User: What surface of the target, a conjugal transfer protein from the Bacillus cereus group, does this nanobody cover?

Target: MSLEQAQEFINSYLAAGIATFNNRDIKYVKTFIEPNSAELKNISDYLVTLEKKGIKEDLIGADVLNVSKVSENVYNINVFSKYNISFNNGETKRFQSYNVVYQVVQKNNSILLRKNVKEDLVEKRDL

Starting nanobody: QVQLQESGGGLVQPGGSLRLSCAASGTDLSLGTNGWYRQAPGKERELVASILRYGNPNYAESVEGRFTISRDNVKNTLYLQMNSLKPEDTAMYYCRDDWSDSWGQGTQVTVSS

Folding the sequences together gives this model.
């Protein structure tokens, strides 16, 4: 898997994630994730939290930092990503940035998310 | 104000078990990544286990298979089940919430015969 392939996947996956979070609808991200993955339930539970807190997310950008092979067809993608987050229906806004490691499976011309391996909050700043 | 209050530490023999609790107030643990860290005297604080905002738990290699992190969103409480405890697990254990950038005060775990 090349950096370019990984960046293209991450761009599409995170955009689908934003659509999922802001519409409270798993359908937007579901096709990017391995079928029957526990990650689908984890995301669905998070949608309940987002609705309860009136949270909307806006992706500012995401850069693939590196790609490492874990095993045959399995890769870890290290990503630095930045978000603006609003909550209480826009009353409060924050900037947040993360380092996240995504584990993906590449088979033929298809890439699917298996799981989030690691997530580190790098910066948060009230706006 | 945000408060994270750890409990459940104590003295236990090698091979024993403890369950740590971290009760949170003033924040919602489900908004962020939460973790348990530990610090032995003269050592740097190290990550033991984390539970992601949405994702699988992660563990330090030294505790994999022995410790289990979990979060109860109704009680707003983070847990660490520690089984098969070893003397090298002796440390002060701290609860962390990244959303609120908060730490607990710690609970001591001592594994000794």
């Amino acid at each position: 898997m090349s950096l370019e392939q990984a960046q293209e996947f991450i761009n599409s996956y995170l955009a689908a994630g934003i659509a999922t979070f802001n519409n409270r609808d798993i359908k937007y991200v579901k096709t990017f994730i391995e079928p029957n993955s526990a990650e689908l339930k984890n995301i669905s539970d998070y949608l309940v939290t987002l609705e309860k807190k009136g949270i909307k997310e806006d992706l500012i950008g995401a850069d693939v930092l590196n790609v490492s092979k874990v095993s045959e067809n399995v890769y870890n993608i290290n990503v630095f990503s930045k978000y603006n987050i609003s909550f209480n229906n826009g009353e409060t806004k924050r900037f947040q940035s993360y380092n996240v490691v995504y584990q993906v499976v590449q088979k033929n011309n298809s890439i699917l998310l298996r799981k989030n391996v690691k997530e580190d909050l790098v910066e948060k700043r009230d706006l | 104000q945000v408060q994270l209050q750890e409990s459940g530490g104590g003295l236990v023999q090698p091979g024993g078990s403890l369950r740590l609790s971290c009760a949170a107030s003033g924040t919602d643990l489900s908004l962020g990544t939460n973790g348990w860290y530990r610090q032995a005297p003269g050592k740097e604080r190290e990550l033991v286990a984390s539970i992601l905002r949405y994702g699988n738990p992660n563990y330090a290699e030294s505790v994999e298979g022995r410790f289990t992190i979990s979060r109860d969103n109704v009680k707003n409480t983070l847990y660490l089940q520690m089984n098969s405890l070893k003397p090298e697990d002796t440390a002060m254990y701290y609860c962390r919430d990244d959303w609120s950038d908060s730490w607990g005060q710690g609970t001591q775990v001592t594994v000794s015969s």

Model: It lies across helices and neighboring strands, covering aromatic target residues such as Phe21, Tyr46 and Tyr98 and charged ones such as Lys53 and Glu119. Nanobody numbering is sequential along the chain. All structures and binding outcomes here are computed estimates, with nothing measured.

User: What does changing the binder's threonine 33 to proline do?

Model: By the model, binding becomes more likely. This CDR1 position trades a hydrogen bond to target Glu119 for close contact with Glu119 and Tyr98, and proline may also stiffen the loop. This mutant becomes the working design.

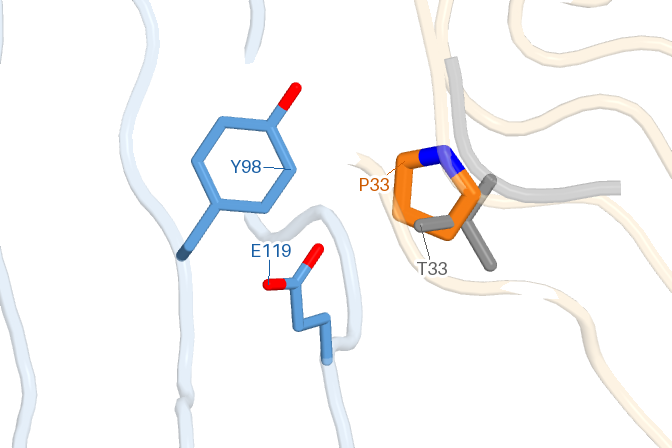
Threonine 33 to proline near target Tyr98 and Glu119, with the old side chain gray, the new orange and the target blue. Here and below, any dashes link polar atoms that lie close in one sampled model; the text counts only contacts that most of the models share.

User: What about aspartate 28 to glycine, serine 30 to alanine and tyrosine 54 to phenylalanine?

Model: That mutant is predicted to be far less likely to bind. Gly28 loses the salt bridge to target Lys53, and Phe54 loses contact with target Ile43, although Ala30 rests against target Thr49. No replacement can be blamed individually.

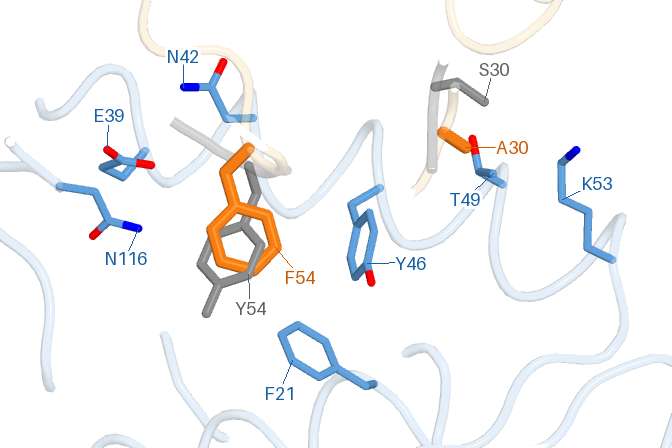
Tyrosine 54 to phenylalanine and serine 30 to alanine, with target Phe21, Tyr46 and Thr49.

User: And leucine 52 to lysine, tyrosine 54 to histidine and aspartate 98 to glycine?

Model: Predicted binding becomes far less likely, with no reliable placement of the nanobody. Leu52 normally lies against target Lys118, where another positive charge may be unwelcome, but the replacements also disturb contacts with target Phe21 and Leu121.

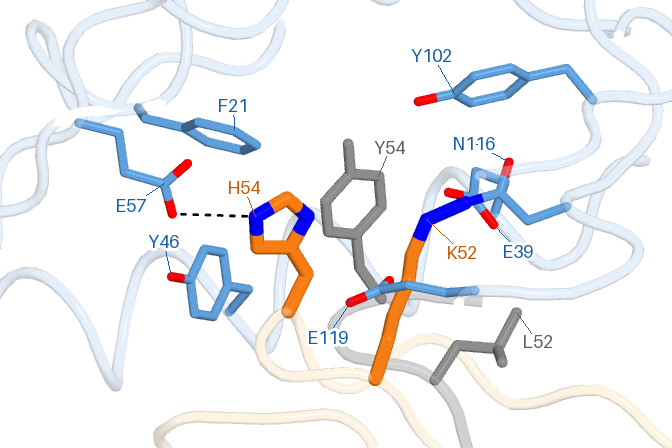
Tyrosine 54 to histidine and leucine 52 to lysine, with target Phe21, Tyr46 and Glu119.

User: Leucine 52 to methionine?

Model: The modelled chance of binding stays about the same. This flexible, nonpolar CDR2 side chain keeps leucine's contacts with target Asn116, Lys118 and Glu119 and adds Val117. The working design keeps leucine.

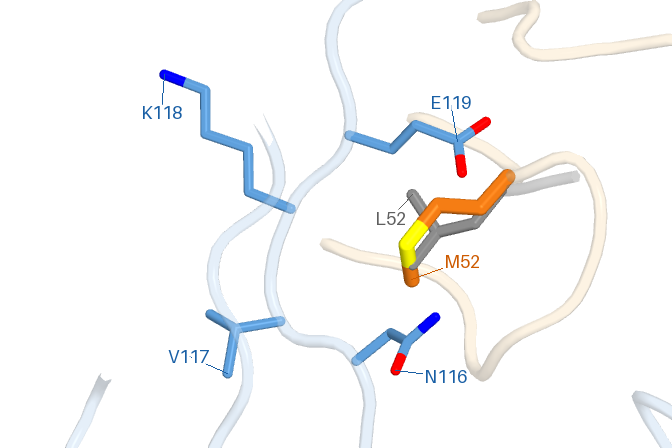
Leucine 52 to methionine beside target Asn116 through Glu119.

User: How does serine 30 to glutamate fare?

Model: It is more likely to bind, by the model. Serine only grazes target Thr49, whereas the longer, acidic glutamate hydrogen-bonds to it and forms a salt bridge with target Lys52, which plausibly explains the gain. Glu30 joins the working design.

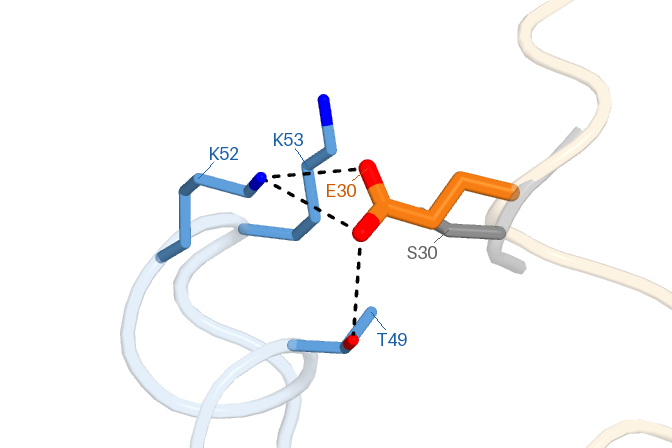
Serine 30 to glutamate with target Thr49, Lys52 and Lys53.

User: Tyrosine 54 to arginine?

Model: The model makes binding far less likely. Tyrosine nestles among target Phe21, Asn42, Ile43, Tyr46 and Asn116. Arginine keeps only the two aromatic neighbors and, in this pose, gains no salt bridge, probably leaving its charge poorly compensated.

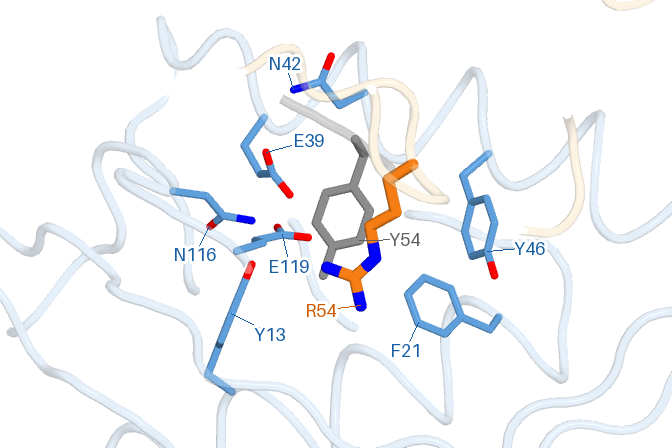
Tyrosine 54 to arginine near target Phe21, Asn42 and Tyr46.

User: What of arginine 53 to histidine, asparagine 58 to tyrosine and tryptophan 99 to threonine?

Model: This mutant is far less likely to bind in the model, which cannot place it convincingly. It gives up Arg53's salt bridge to target Glu119 and the large CDR3 ring resting against target Phe87 and Arg94. Either loss could matter.

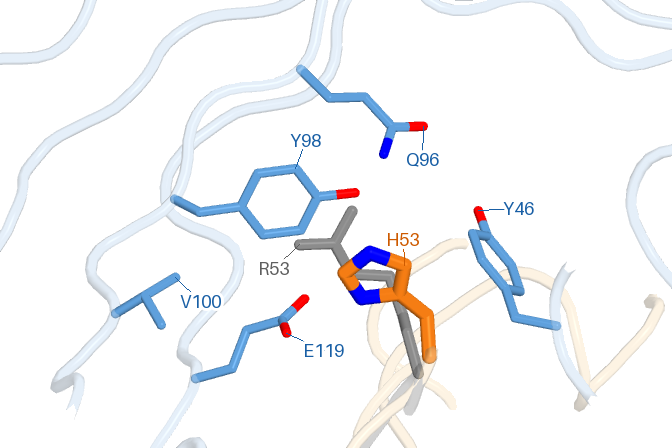
Arginine 53 to histidine near target Tyr46, Tyr98 and Glu119.

User: Asparagine 56 to serine?

Model: The predicted likelihood of binding is essentially unchanged. Both small polar side chains hydrogen-bond to target Asn42 from CDR2. The working design retains asparagine.

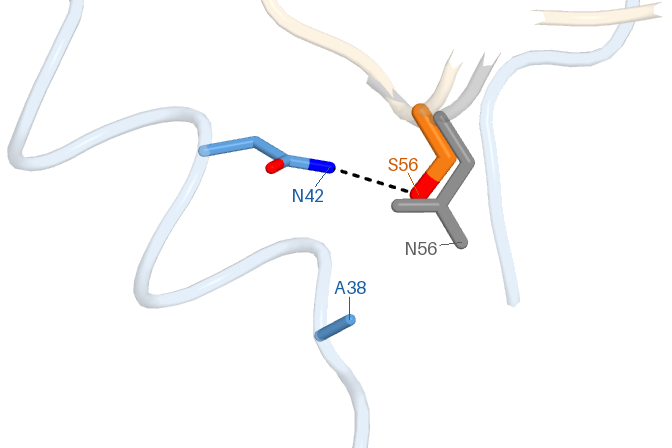
Asparagine 56 to serine beside target Ala38 and Asn42.

User: Suppose leucine 52 to methionine, tyrosine 54 to arginine and asparagine 56 to serine come together?

Model: Together they make the nanobody more likely to bind, by the model. The pose shifts, and Arg54, still against target Phe21 and Tyr46, now forms a salt bridge with target Glu57 and a hydrogen bond with Tyr83. Ser56 switches to target Glu39 and Asn116, and Glu30 to target Lys53. None of the three helps alone, so the gain seems to depend on a rearrangement that gives arginine polar partners. All three enter the working design.

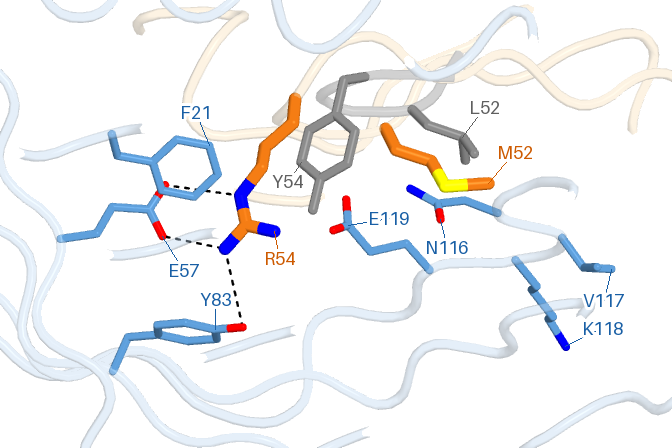
Tyrosine 54 to arginine and leucine 52 to methionine, with target Phe21, Glu57, Tyr83 and Val117.

User: From there, serine 56 to arginine?

Model: Binding is far less likely in the prediction, and no dependable pose emerges. Serine fits against target Asn116 while hydrogen-bonding to it and Glu39. Arginine may be too bulky here, despite the nearby acid.

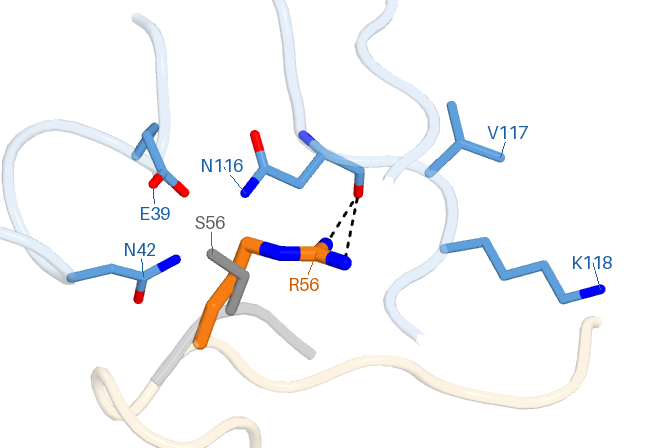
Serine 56 to arginine near target Glu39, Asn42 and Asn116.

User: Glutamate 30 to glycine, arginine 53 to glutamate and glycine 55 to leucine?

Model: The model finds this mutant far less likely to bind and cannot settle its position. Glu30's bridge to target Lys53 is removed, and binder position 53 turns negative where it had paired with target Glu57 and Glu119. Repulsion is plausible, though the replacements are not separated.

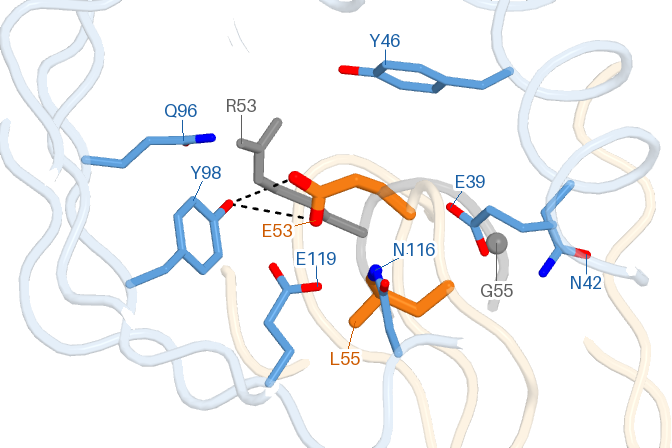
Arginine 53 to glutamate and glycine 55 to leucine, with target Asn42, Tyr98 and Glu119.

User: And proline 33 to isoleucine, arginine 53 to serine and serine 56 to threonine?

Model: Computed binding is far less likely, with no trustworthy pose. Serine cannot reproduce Arg53's salt bridges or its reach across target Tyr98, though the two branched side chains may also contribute.

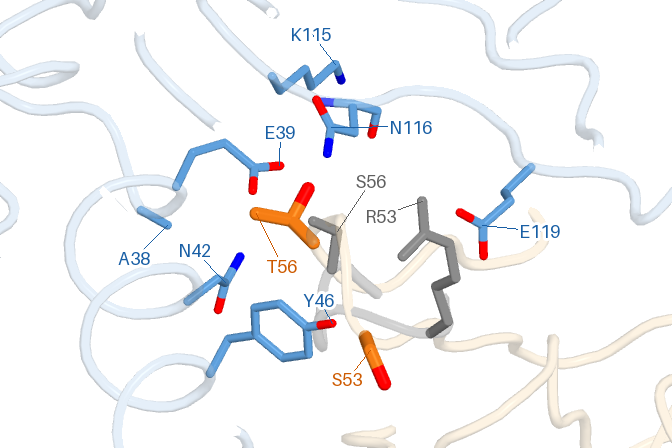
Arginine 53 to serine and serine 56 to threonine, laid onto the earlier pose near target Glu39 and Glu119.

User: Leucine 31 to methionine?

Model: It is about as likely to bind as the working design, by the model. Methionine preserves CDR1's nonpolar contact with target Phe87, and adds contact with target Arg94 and a backbone hydrogen bond to Tyr98 without evident benefit. Leucine stays.

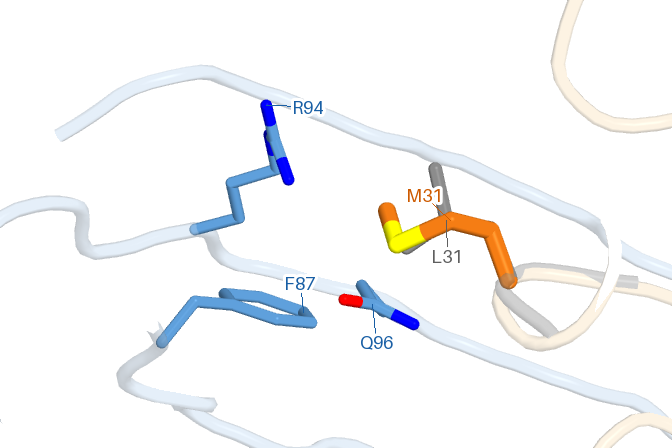
Leucine 31 to methionine with target Phe87, Arg94 and Gln96.

User: What happens with glycine 32 to isoleucine, methionine 52 to serine and arginine 54 to phenylalanine?

Model: The predicted chance of binding falls sharply. In a shifted pose, Ile32 meets target Lys53, but Ser52 keeps only Glu119 from methionine's stretch of target strand. Phe54 retains the aromatic contacts while losing the bonds to target Glu57 and Tyr83.

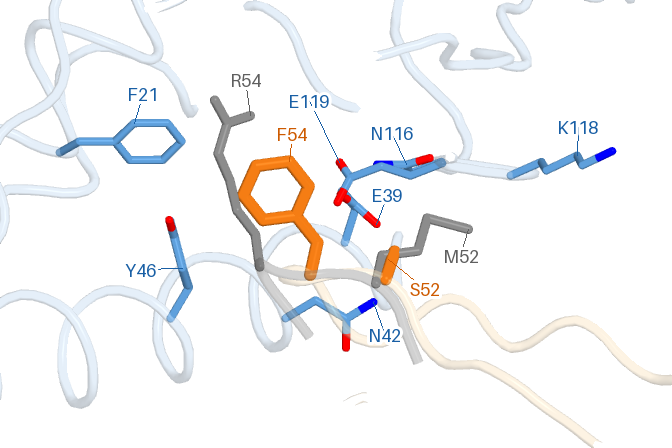
Arginine 54 to phenylalanine and methionine 52 to serine, with target Phe21, Tyr46 and Glu119.

User: Glutamate 30 to leucine, arginine 53 to aspartate and serine 56 to histidine?

Model: This combination is modelled as far less likely to bind. Leu30 and Asp53 lose their positions' salt bridges, leaving Asp53 just a hydrogen bond to target Tyr98. The pose moves, and His56 takes over the target strand from Asn116 to Lys118, apparently displacing Met52.

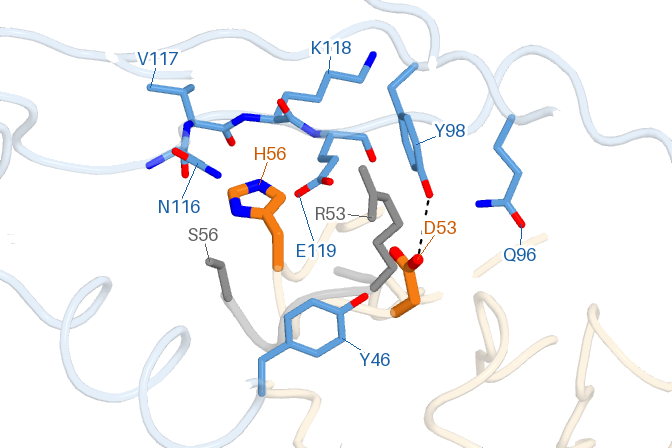
Arginine 53 to aspartate and serine 56 to histidine, with target Tyr98 and Asn116 through Glu119.

User: How about methionine 52 to leucine, arginine 54 to phenylalanine and proline 57 to isoleucine?

Model: The model rates it less likely to bind. Leu52 keeps methionine's contacts, and Ile57 makes no consistent contact. Phe54 touches more of the target's helical surface but cannot bond to target Glu57 or Tyr83. The pose shifts and Glu30 leaves target Lys53, so lost polar pairings may be the cost.

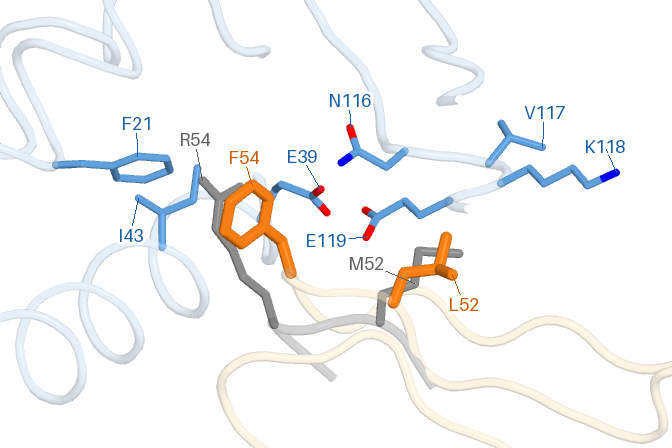
Arginine 54 to phenylalanine and methionine 52 to leucine near target Phe21 and Val117, with the old binder laid onto the new pose.

User: Glutamate 30 to isoleucine?

Model: Binding becomes less likely, by the model. Isoleucine rests against target Tyr46, Thr49 and Ile55 but cannot form glutamate's salt bridge with Lys53. Binder Asp28 picks up that lysine, while Arg54 and Ser56 lose hydrogen bonds to target Tyr83 and Asn116. An acid seems to suit this position better.

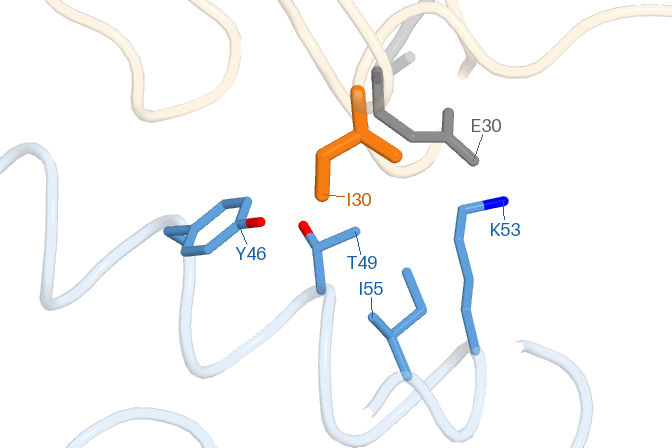
Glutamate 30 to isoleucine with target Tyr46, Thr49, Lys53 and Ile55.

User: Leucine 31 to alanine, arginine 53 to serine and arginine 54 to phenylalanine?

Model: The prediction makes binding far less likely and offers no credible pose. Both arginines that pair with target Glu57 are gone, and the side chain meeting target Phe87 shrinks. Their separate effects are unknown.

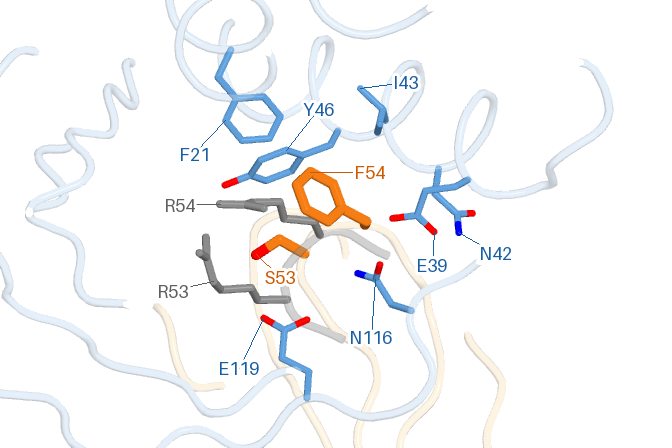
Arginine 54 to phenylalanine and arginine 53 to serine, with target Phe21, Tyr46 and Glu119.

User: Proline 33 to asparagine, arginine 54 to methionine and glycine 55 to histidine?

Model: By the model, this mutant is far less likely to bind. Asn33 hydrogen-bonds to the backbone of target Glu119, and His55 only brushes target Asn42. Met54 keeps the aromatic neighbors but loses target Glu57 and Tyr83, and the shifted pose takes Leu31 away from target Phe87.

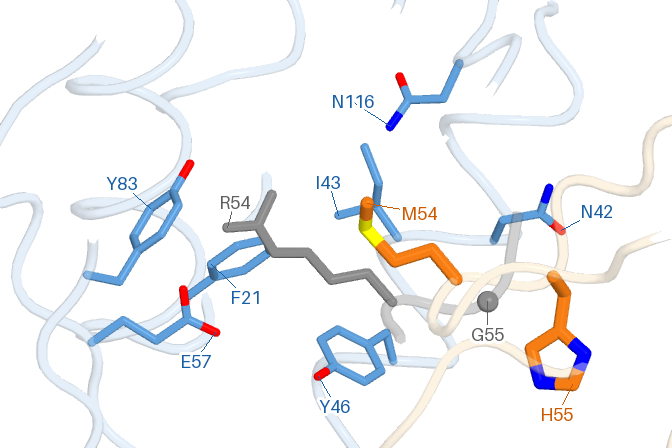
Arginine 54 to methionine and glycine 55 to histidine, with target Phe21, Asn42, Glu57 and Tyr83.

User: Which design comes out best?

Model: The working design with Glu30, Pro33, Met52, Arg54 and Ser56. It has a confidently predicted interface and is far more likely to bind than the start, by the model.

Final nanobody: QVQLQESGGGLVQPGGSLRLSCAASGTDLELGPNGWYRQAPGKERELVASIMRRGSPNYAESVEGRFTISRDNVKNTLYLQMNSLKPEDTAMYYCRDDWSDSWGQGTQVTVSS

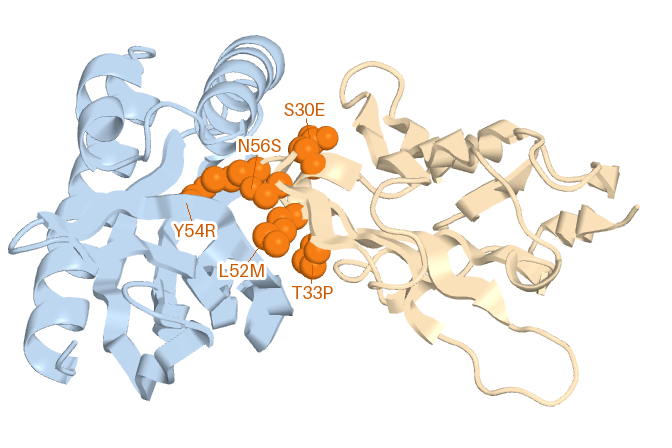
The final complex, with the target pale blue, the binder pale orange and the changed side chains as orange spheres.

User: What does this target want from a binder?

Model: The predictions favor charge pairing around a nonpolar, partly aromatic contact surface. In CDR1, they favor an acid at 30 for the target's helical lysines, leucine or methionine at 31 against target Phe87, and proline at 33.

In CDR2, they favor methionine or leucine at 52 along the target strand and a small polar residue at 56. Arg53 pairs with target Glu57 and Glu119, and every mutant lacking it fares far worse, though always with other replacements. Position 54 takes a large side chain against target Phe21 and Tyr46, with arginine favored only alongside Met52 and Ser56, where it reaches target Glu57 and Tyr83. Binder Trp99 and framework Asn73 complete the interface, though neither is varied alone.

The predictions argue against arginine at 56, trading the acid at 30 for a nonpolar side chain, and leaving a charge at 54 without a partner.